Q: The target is the Vibrio UPF0319 protein VA7868_03227, or possibly one domain of it, and the binder is a 65-residue minibinder.

Target sequence: MNILRATSFIGLMVLSASSLAQVNISVPGDVEILVANAIKPHLTGGVFDNEKTLSLADGQQQIVFRYKPYFAQGKDNIGVESDAIVASFTAADKDLSFKLPKYRHAKDAQKYIKNLQWSLVDKQNNQVKLKEDKLLKEGMQIGRNYLTEIAVYNQSQAPAAVAAYAPQNPQVQSYQPVRTTQPGKPAPKGATTPETMLHYWYEQADEAAKARFKKFINQQ

Starting binder sequence: MTKEEIQELKQSYFTLAAEYQKRVDENGDEVYKDPAFEAFYQMLQSMAAFLPKAHKELEEKEAQQ

In silico complex, binder last:
């Protein structure tokens, strides 16, 4: 994939000219990259490629991924998925790939995938030194916001945390709607930080969420 | 950079990242065909690469005091 070449768009942002020295991670089809360096990643590659590429600038890296191998069970496919794994490492001008266990049957994956043994390796099969952790969420897994989770994680002392990616208000950044012509009017005068957050969340929520929230408030 | 300047840059980064995320969620991978959006993504990658460097430099300055 070409870096943006349109001078009319990117004249103000030609910082990426130095990104020719970059980190390229080959991502197999059974790996989902959920977050890369505090944003949702863009993977490149053709639809027929076995693996796609995640390209990152040189330096400090933090990725969140999930391993999701599939197994044939008669006419159906059964997916078995790991926890969301956080990894932080430093890399520059390297091509990396995942080393992941290959389970023979779904039963084996179900038994072992919660303690996944994996690594990132370079072209010479040398392991990248990294810090690893998990993003664990109790309860409902549908609708998880990994950007919010990693933002809160990075405010902690956890092993794979990257303090540079710890925002002051992680809840606000995870809820940010499209910032079009809205002038930020919800900021009420004299409001405390919690009250300001309530106004932003409510005004940004869709009508179904607003209805559920009103119901919750009225049950107090 | 000062601590305050780093905090302002981080706030800007996360504000922009949230808008980026919403556009991706709403439009899927088709959004990357727009060169303006690709430029937005590249700007975020550049900011992401800069933030750890700035943070480390501040830590080194404070350790020398």
């Amino acid at each position: 994939m070409n870096i943006l070449r349109a001078t009319s768009f990117i004249g103000l942002m030609v910082l990426s000219a130095s990104s020719l020295a970059q980190v390229n991670i080959s991502v197999p089809g059974d790996v989902e990259i959920l977050v890369a360096n505090a944003i949702k990643p863009h993977l490149t590659g053709g639809v027929f490629d076995n693996e796609k590429t995640l390209s990152l600038a040189d330096g400090q890296q933090q990725i969140v991924f999930r391993y999701k191998p599939y197994f044939a069970q008669g006419k159906d496919n059964i997916g078995v998925e790991s926890d969301a794994i956080v990894a932080s490492f430093t890399a520059a001008d390297k091509d990396l790939s995942f080393k992941l266990p290959k389970y023979r049957h779904a039963k084996d994956a179900q038994k072992y995938i919660k303690n996944l043994q994996w690594s990132l390796v370079d072209k010479q099969n040398n392991q990248v030194k990294l810090k690893e952790d998990k993003l664990l969420k109790e309860g409902m897994q549908i609708g998880r916001n990994y950007l919010t989770e990693i933002a809160v994680y990075n405010q902690s002392q956890a092993p794979a945390a990257v303090a540079a990616y710890a925002p002051q208000n992680p809840q606000v950044q995870s809820y940010q709607p499209v910032r079009t012509t809205q002038p930020g009017k919800p900021a009420p005068k004299g409001a405390t930080t919690p009250e300001t957050m309530l106004h932003y969340w409510y005004e940004q929520a869709d009508e179904a969420a607003k209805a559920r929230f009103k119901k919750f408030i009225n049950q107090q | 950079m000062t601590k305050e300047e780093i905090q302002e840059l981080k706030q800007s980064y996360f504000t922009l990242a949230a808008e980026y995320q919403k556009r991706v969620d709403e439009n899927g991978d088709e959004v990357y065909k727009d060169p303006a959006f690709e430029a937005f993504y590249q700007m975020l990658q550049s900011m992401a690469a800069f933030l750890p460097k700035a943070h480390k430099e501040l830590e080194e300055k404070e350790a020398q005091q």

Where is the site?

A: The binder's two helices and their connecting loop meet target loops around N37 to H42 and A163 to P167, along with strand residues S55 and Q60. Every structure here is a prediction, and every binding outcome is inferred from those structures, with nothing measured.

Q: Each trial is compared with the baseline, the best design so far. What does Q7E+Y32F do?

A: Binder Q7, in helix 1, grazes target Q168, and Y32, in the loop, rests on target H42. The pair is predicted to be neutral, so the baseline stays. The pose shifts, but both new residues keep those contacts, suggesting that the tyrosine hydroxyl is dispensable.

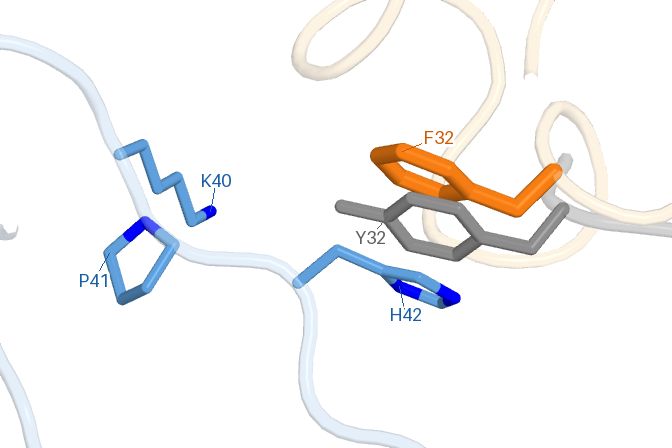
Y32F is shown near target K40, P41 and H42, with the old side chain gray, the new one orange and target residues blue. The close-ups each come from a single predicted structure, whose polar contacts are dashed; a bond that most other predictions lack is treated as absent in the text.

Q: What about Q21N, in helix 1?

A: Q21 lies against target K40 and L147. With asparagine, predicted binding is stronger, and Q21N enters the baseline. N21 keeps both contacts, adds target I39 and hydrogen-bonds to the K40 backbone. The shorter amide may fit this loop better, though the pose also shifts and other bonds rearrange, with binder E38 gaining one to target H42.

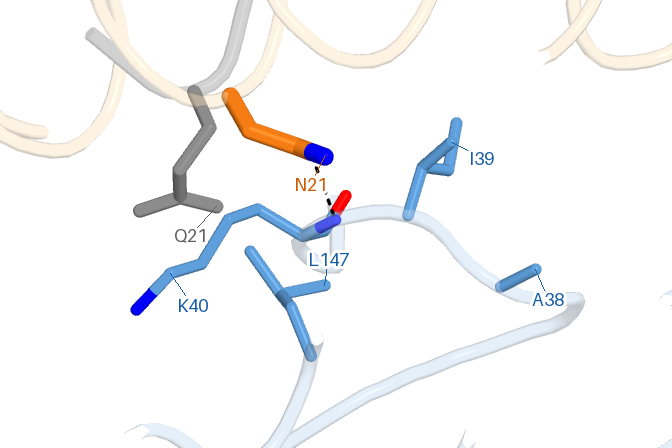
Q21N is shown with target A38, I39, K40 and L147.

Q: How does K10M+Y20G+L51R fare?

A: In helix 1, K10 hydrogen-bonds to the target backbone at A163 and A166, while Y20 covers target I39 and K40 and bonds to the K40 backbone. L51, in helix 2, brushes target A164. Predicted binding is much weaker, and the set is dropped. No reliable pose emerges. Losing backbone bonds to both target loops could explain this, but no substitution can be singled out.

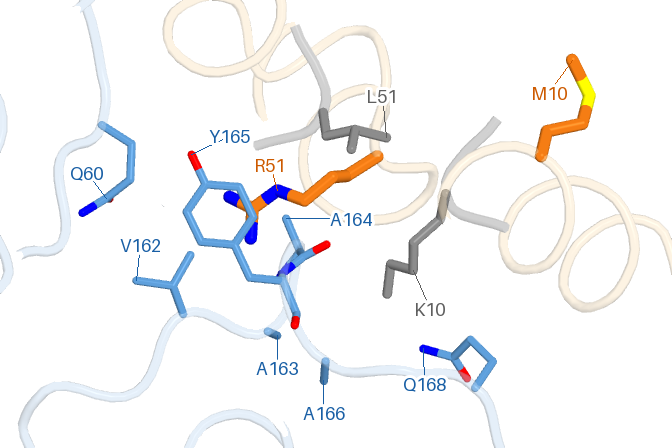
K10M and L51R are overlaid on the earlier pose, near target Q60, V162 to A166 and Q168.

Q: And K10G+A17W+Y20V?

A: K10 and Y20 make the same backbone bonds, and A17, between them on helix 1, lightly touches target I39. The combination is predicted to be strongly deleterious and is discarded. The binder cannot be placed with confidence. Glycine and valine offer no side-chain hydrogen bonds, and tryptophan may crowd the interface.

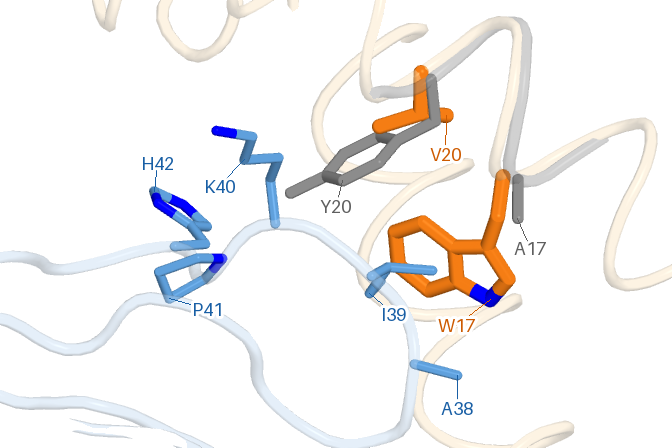
Y20V and A17W are overlaid on the earlier pose, beside target A38 to H42.

Q: What happens with D34N?

A: D34, in the binder's loop, has no lasting target contact. Predicted binding is essentially unchanged, and D34 stays. N34 finds no partner either, which may be why the charge matters little, although binder A18 picks up target V172.

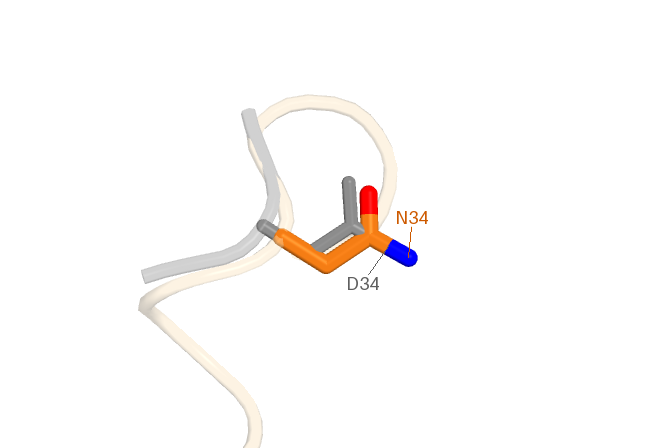
D34N is shown with no target residue close enough to draw.

Q: What does D29E+E38D do?

A: Loop residue D29 has no steady partner on the target, and E38, in helix 2, hydrogen-bonds to target H42. The pair is predicted to be beneficial, and both substitutions carry forward. E29 forms a salt bridge with target K52, while D38 only skims H42. The extra reach of glutamate at 29 plausibly helps, but the shortening at 38 may contribute too.

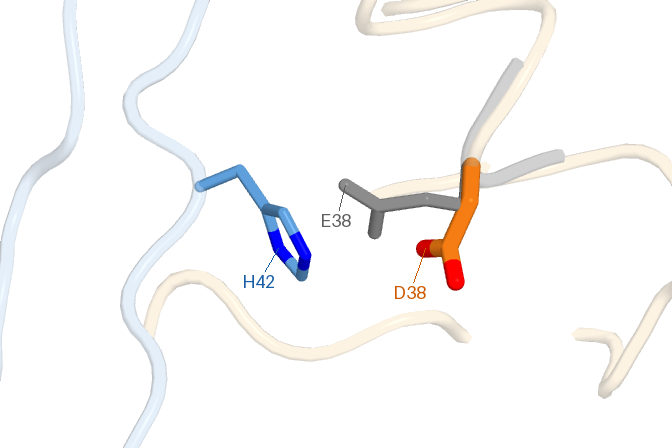
E38D is shown beside target H42, with the old binder overlaid on the new pose.

Q: How about Q45L, in helix 2?

A: Q45 sits against target L56 and hydrogen-bonds to the backbone of target A57. Leucine makes predicted binding much weaker, so glutamine stays. L45 still meets L56, but the pose shifts and binder F14 loses target Q173. The amide's bond, which leucine cannot make, probably helps position the helix.

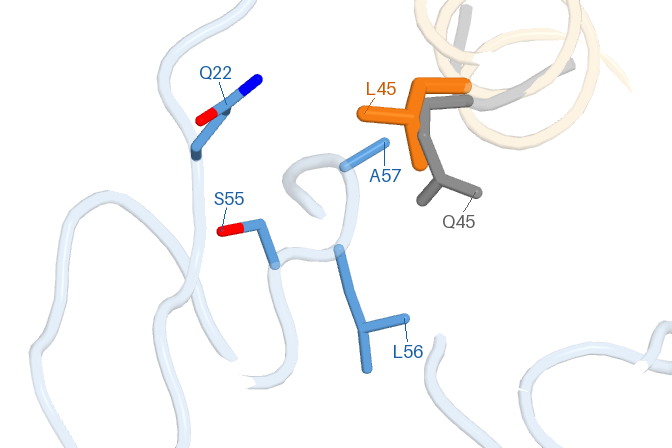
Q45L is shown with target Q22, S55, L56 and A57, with the old binder overlaid on the new pose.

Q: And V31M, in the loop?

A: V31 makes no consistent contact with the target. The substitution is predicted to be highly deleterious and is not kept. M31 makes none either, while the pose shifts and binder A48 settles against target Y165. The contacts do not explain this result.

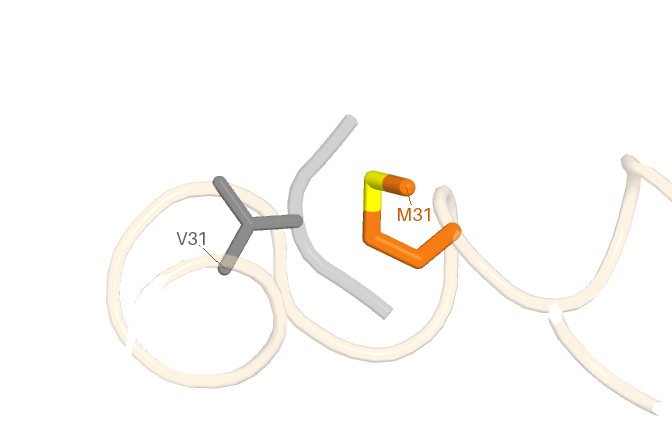
V31M is shown with the old binder overlaid on the new pose and no target residue within drawing range.

Q: What does N21L do?

A: N21 bonds to the backbone of target K40 and touches both K40 and L147. Predicted binding is far weaker, and the baseline keeps N21. In a shifted pose, L21 retains only the packing against K40. A purely hydrophobic side chain may be a poor match beside this lysine and its polar backbone.

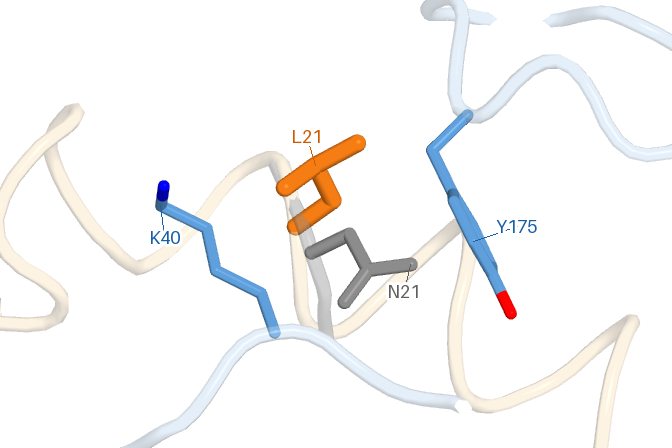
N21L is shown with target K40 and Y175, with the old binder overlaid on the new pose.

Q: And N21E at the same position?

A: Starting from the same contacts with target K40 and L147, this trial is predicted to be neutral, so N21 remains. E21 also keeps only the packing on K40, while the pose shifts and binder Y20 gains target H42. Since glutamate loses the backbone bond too, that loss alone cannot explain leucine. Polarity seems the likelier distinction, and a negative charge may suit the nearby lysine.

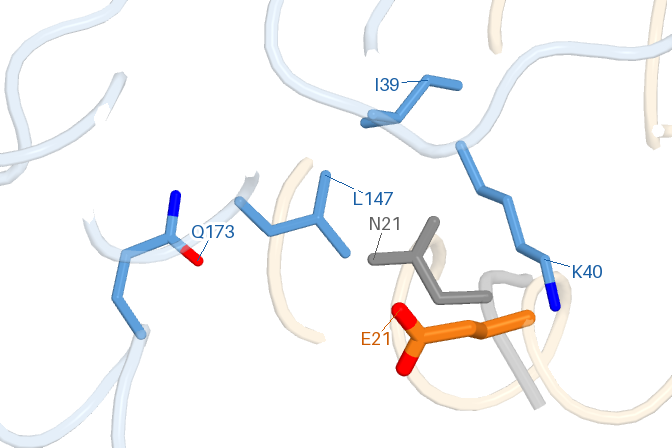
N21E is shown with target I39, K40, L147 and Q173.

Q: What comes of E19V+D34N+D38E?

A: Neither E19, in helix 1, nor D34 steadily contacts the target, and D38 grazes target H42. Predicted binding is much weaker, and none is retained. E38 regains its hydrogen bond to H42, V19 and N34 have no partners, and the pose moves. D34N alone is predicted to be neutral, which points toward the other two or the combination, but the contacts give no clear cause.

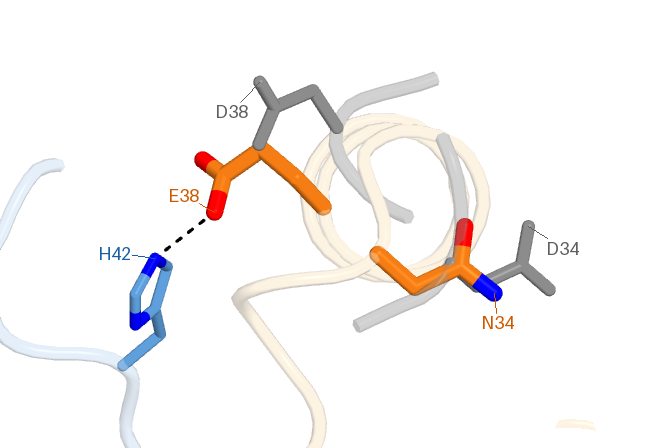
D38E and D34N are shown with target H42.

Q: How does K10R+A18G+P52T fare?

A: K10 bonds to the target backbone at A163 and A166, A18 brushes target Y175, and P52, in helix 2, nestles against target Q60, A164 and Y165. Predicted binding is stronger, and all three join the baseline. R10 bonds to the A164 backbone instead, while G18 and T52 keep their predecessors' contacts. Binder T15 and L16 now reach Y200 on a target helix, and binder A48 trades its hydrogen bond to Y165 for packing. Replacing proline may relax helix 2, and the added packing may help, but the credit belongs to the set.

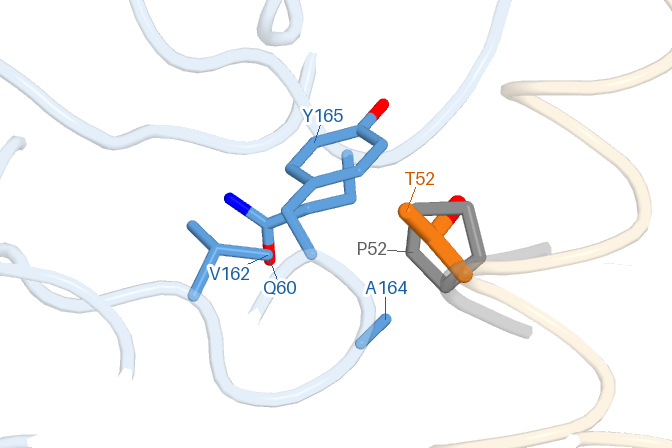
P52T is shown with target Q60, V162, A164 and Y165, with the old binder overlaid on the new pose.

Q: What about F14N+D34E?

A: F14, in helix 1, leans on target Y165, and in this baseline D34 hydrogen-bonds to target T193. Predicted binding is about the same, so neither is adopted. N14 only skims target Y165 and P167, whereas E34 keeps the T193 bonds and adds packing. Binder R10 also gains a bond to the target's A166 backbone. Either the ring contributes little or these gains offset its loss.

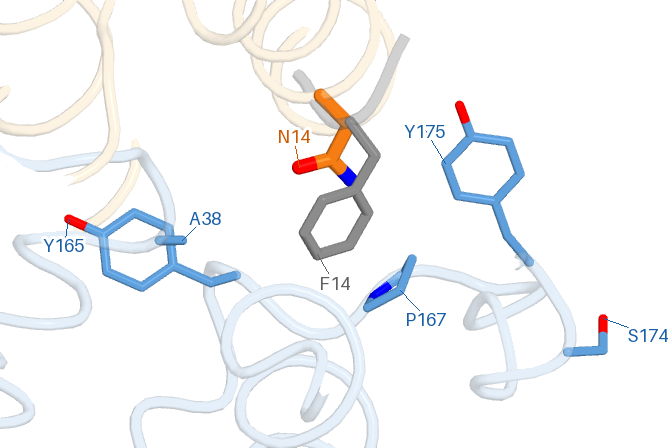
F14N is shown with target A38, Y165, P167, S174 and Y175.

Q: What does L51V do?

A: L51 now fits against target A164 and Y165. Valine is predicted to be strongly deleterious, and leucine stays. V51 hardly reaches A164, and helix 1 loses packing on target I39, M197 and Y200. The shorter, branched side chain probably underfills this spot, and it is also less suited to a helix.

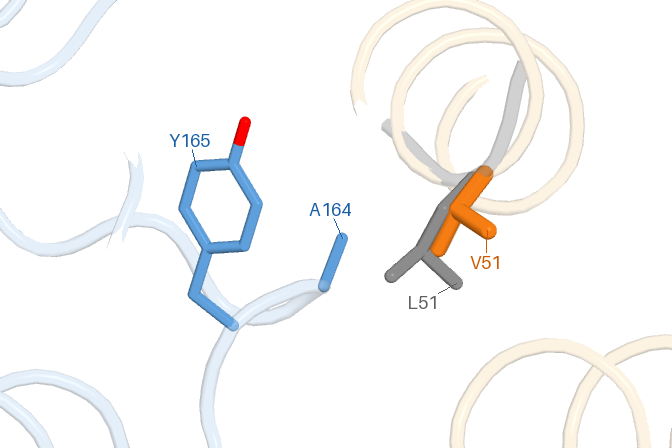
L51V is shown with target A164 and Y165.

Q: And Y13L, in helix 1?

A: Y13 hydrogen-bonds to the backbone of target N37 and contacts target I39 and Y165. Predicted binding is far weaker, leaving the baseline as it is. L13 merely grazes Y165, the pose shifts, and binder T15 and L16 lose contacts with the target helix. Tyrosine appears to bridge two target loops through its ring and hydroxyl, both of which leucine lacks.

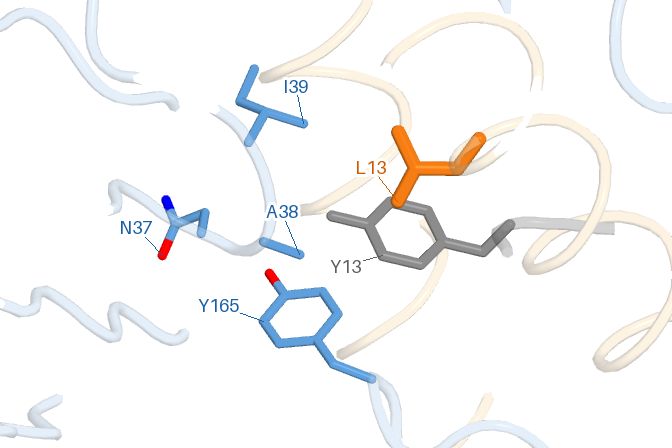
Y13L is shown with target N37, A38, I39 and Y165.

Q: What happens with G28L+F40S?

A: The backbone of loop residue G28 hydrogen-bonds to target H42 and L43, and F40, in helix 2, lies on target T193 and M197. Predicted binding is weaker, so the pair is dropped. The pose shifts, and neither new residue holds a target contact. Leucine may restrict a loop shape that glycine allows, and serine removes hydrophobic surface, but their effects cannot be separated.

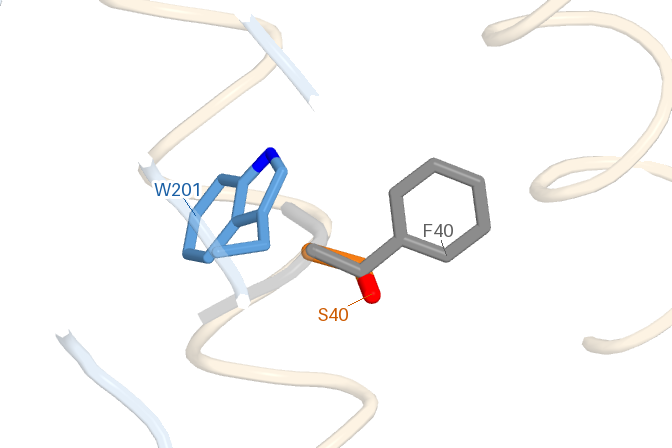
F40S is shown with target W201, with the old binder overlaid on the new pose.

Q: How about A17W+A36V+F40Q?

A: A17 sits against target I39. In helix 2, A36 meets target T193 and P194, and F40 meets target T193 and M197. The set is predicted to be severely deleterious and is rejected. There is no dependable pose to inspect. Crowding at the alanines or lost packing at 40 is plausible. Both trials containing A17W end this way, but neither isolates it.

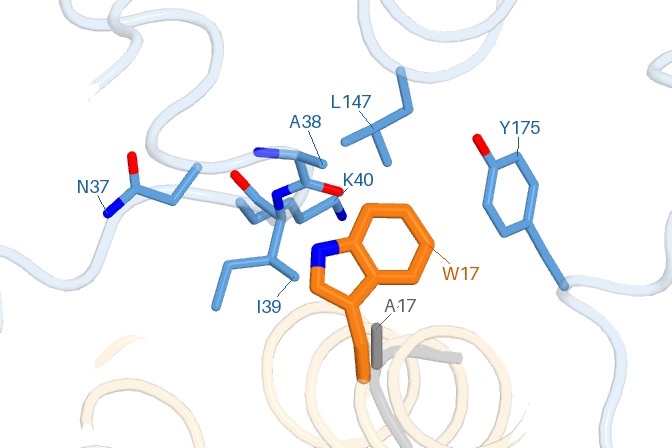
A17W is overlaid on the earlier pose, near target N37 to K40, L147 and Y175.

Q: Which design is best overall?

A: It carries K10R+A18G+Q21N+D29E+E38D+P52T. Its predicted binding is much stronger than the starting design's, and its interface is modelled with confidence.

Final binder sequence: MTKEEIQELRQSYFTLAGEYNKRVDENGEEVYKDPAFDAFYQMLQSMAAFLTKAHKELEEKEAQQ

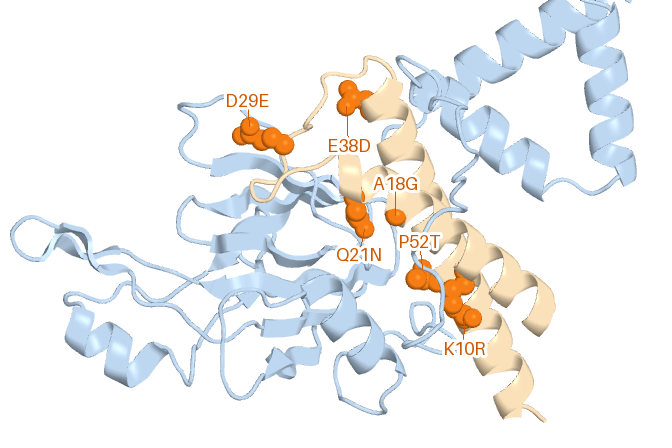
The whole final complex is shown with the target pale blue, the binder pale orange and side chains that differ from the start as orange spheres.

Q: What does this target want from a binder?

A: The predictions favor polar groups that reach the target's backbone, surrounded by close packing. Single substitutions give the clearest evidence: binder Y13 spans target N37, I39 and Y165, binder Q45 bonds to target A57, and binder L51 fills the space by target A164 and Y165. Binder position 21, beside target K40, favors asparagine and tolerates glutamate.

Grouped substitutions give softer support for a long basic residue at binder position 10, tyrosine at 20, glycine at 28, glutamate at 29 with aspartate at 38, and threonine at 52. They also suggest keeping 17 and 36 small, with hydrophobic residues such as L16 and F40 facing the target helix from T193 to W201.

The predictions disfavor leucine at binder positions 13, 21 and 45, valine at 51 and possibly tryptophan at 17. They also disfavor methionine at 31, so a position without target contacts is not necessarily free to change.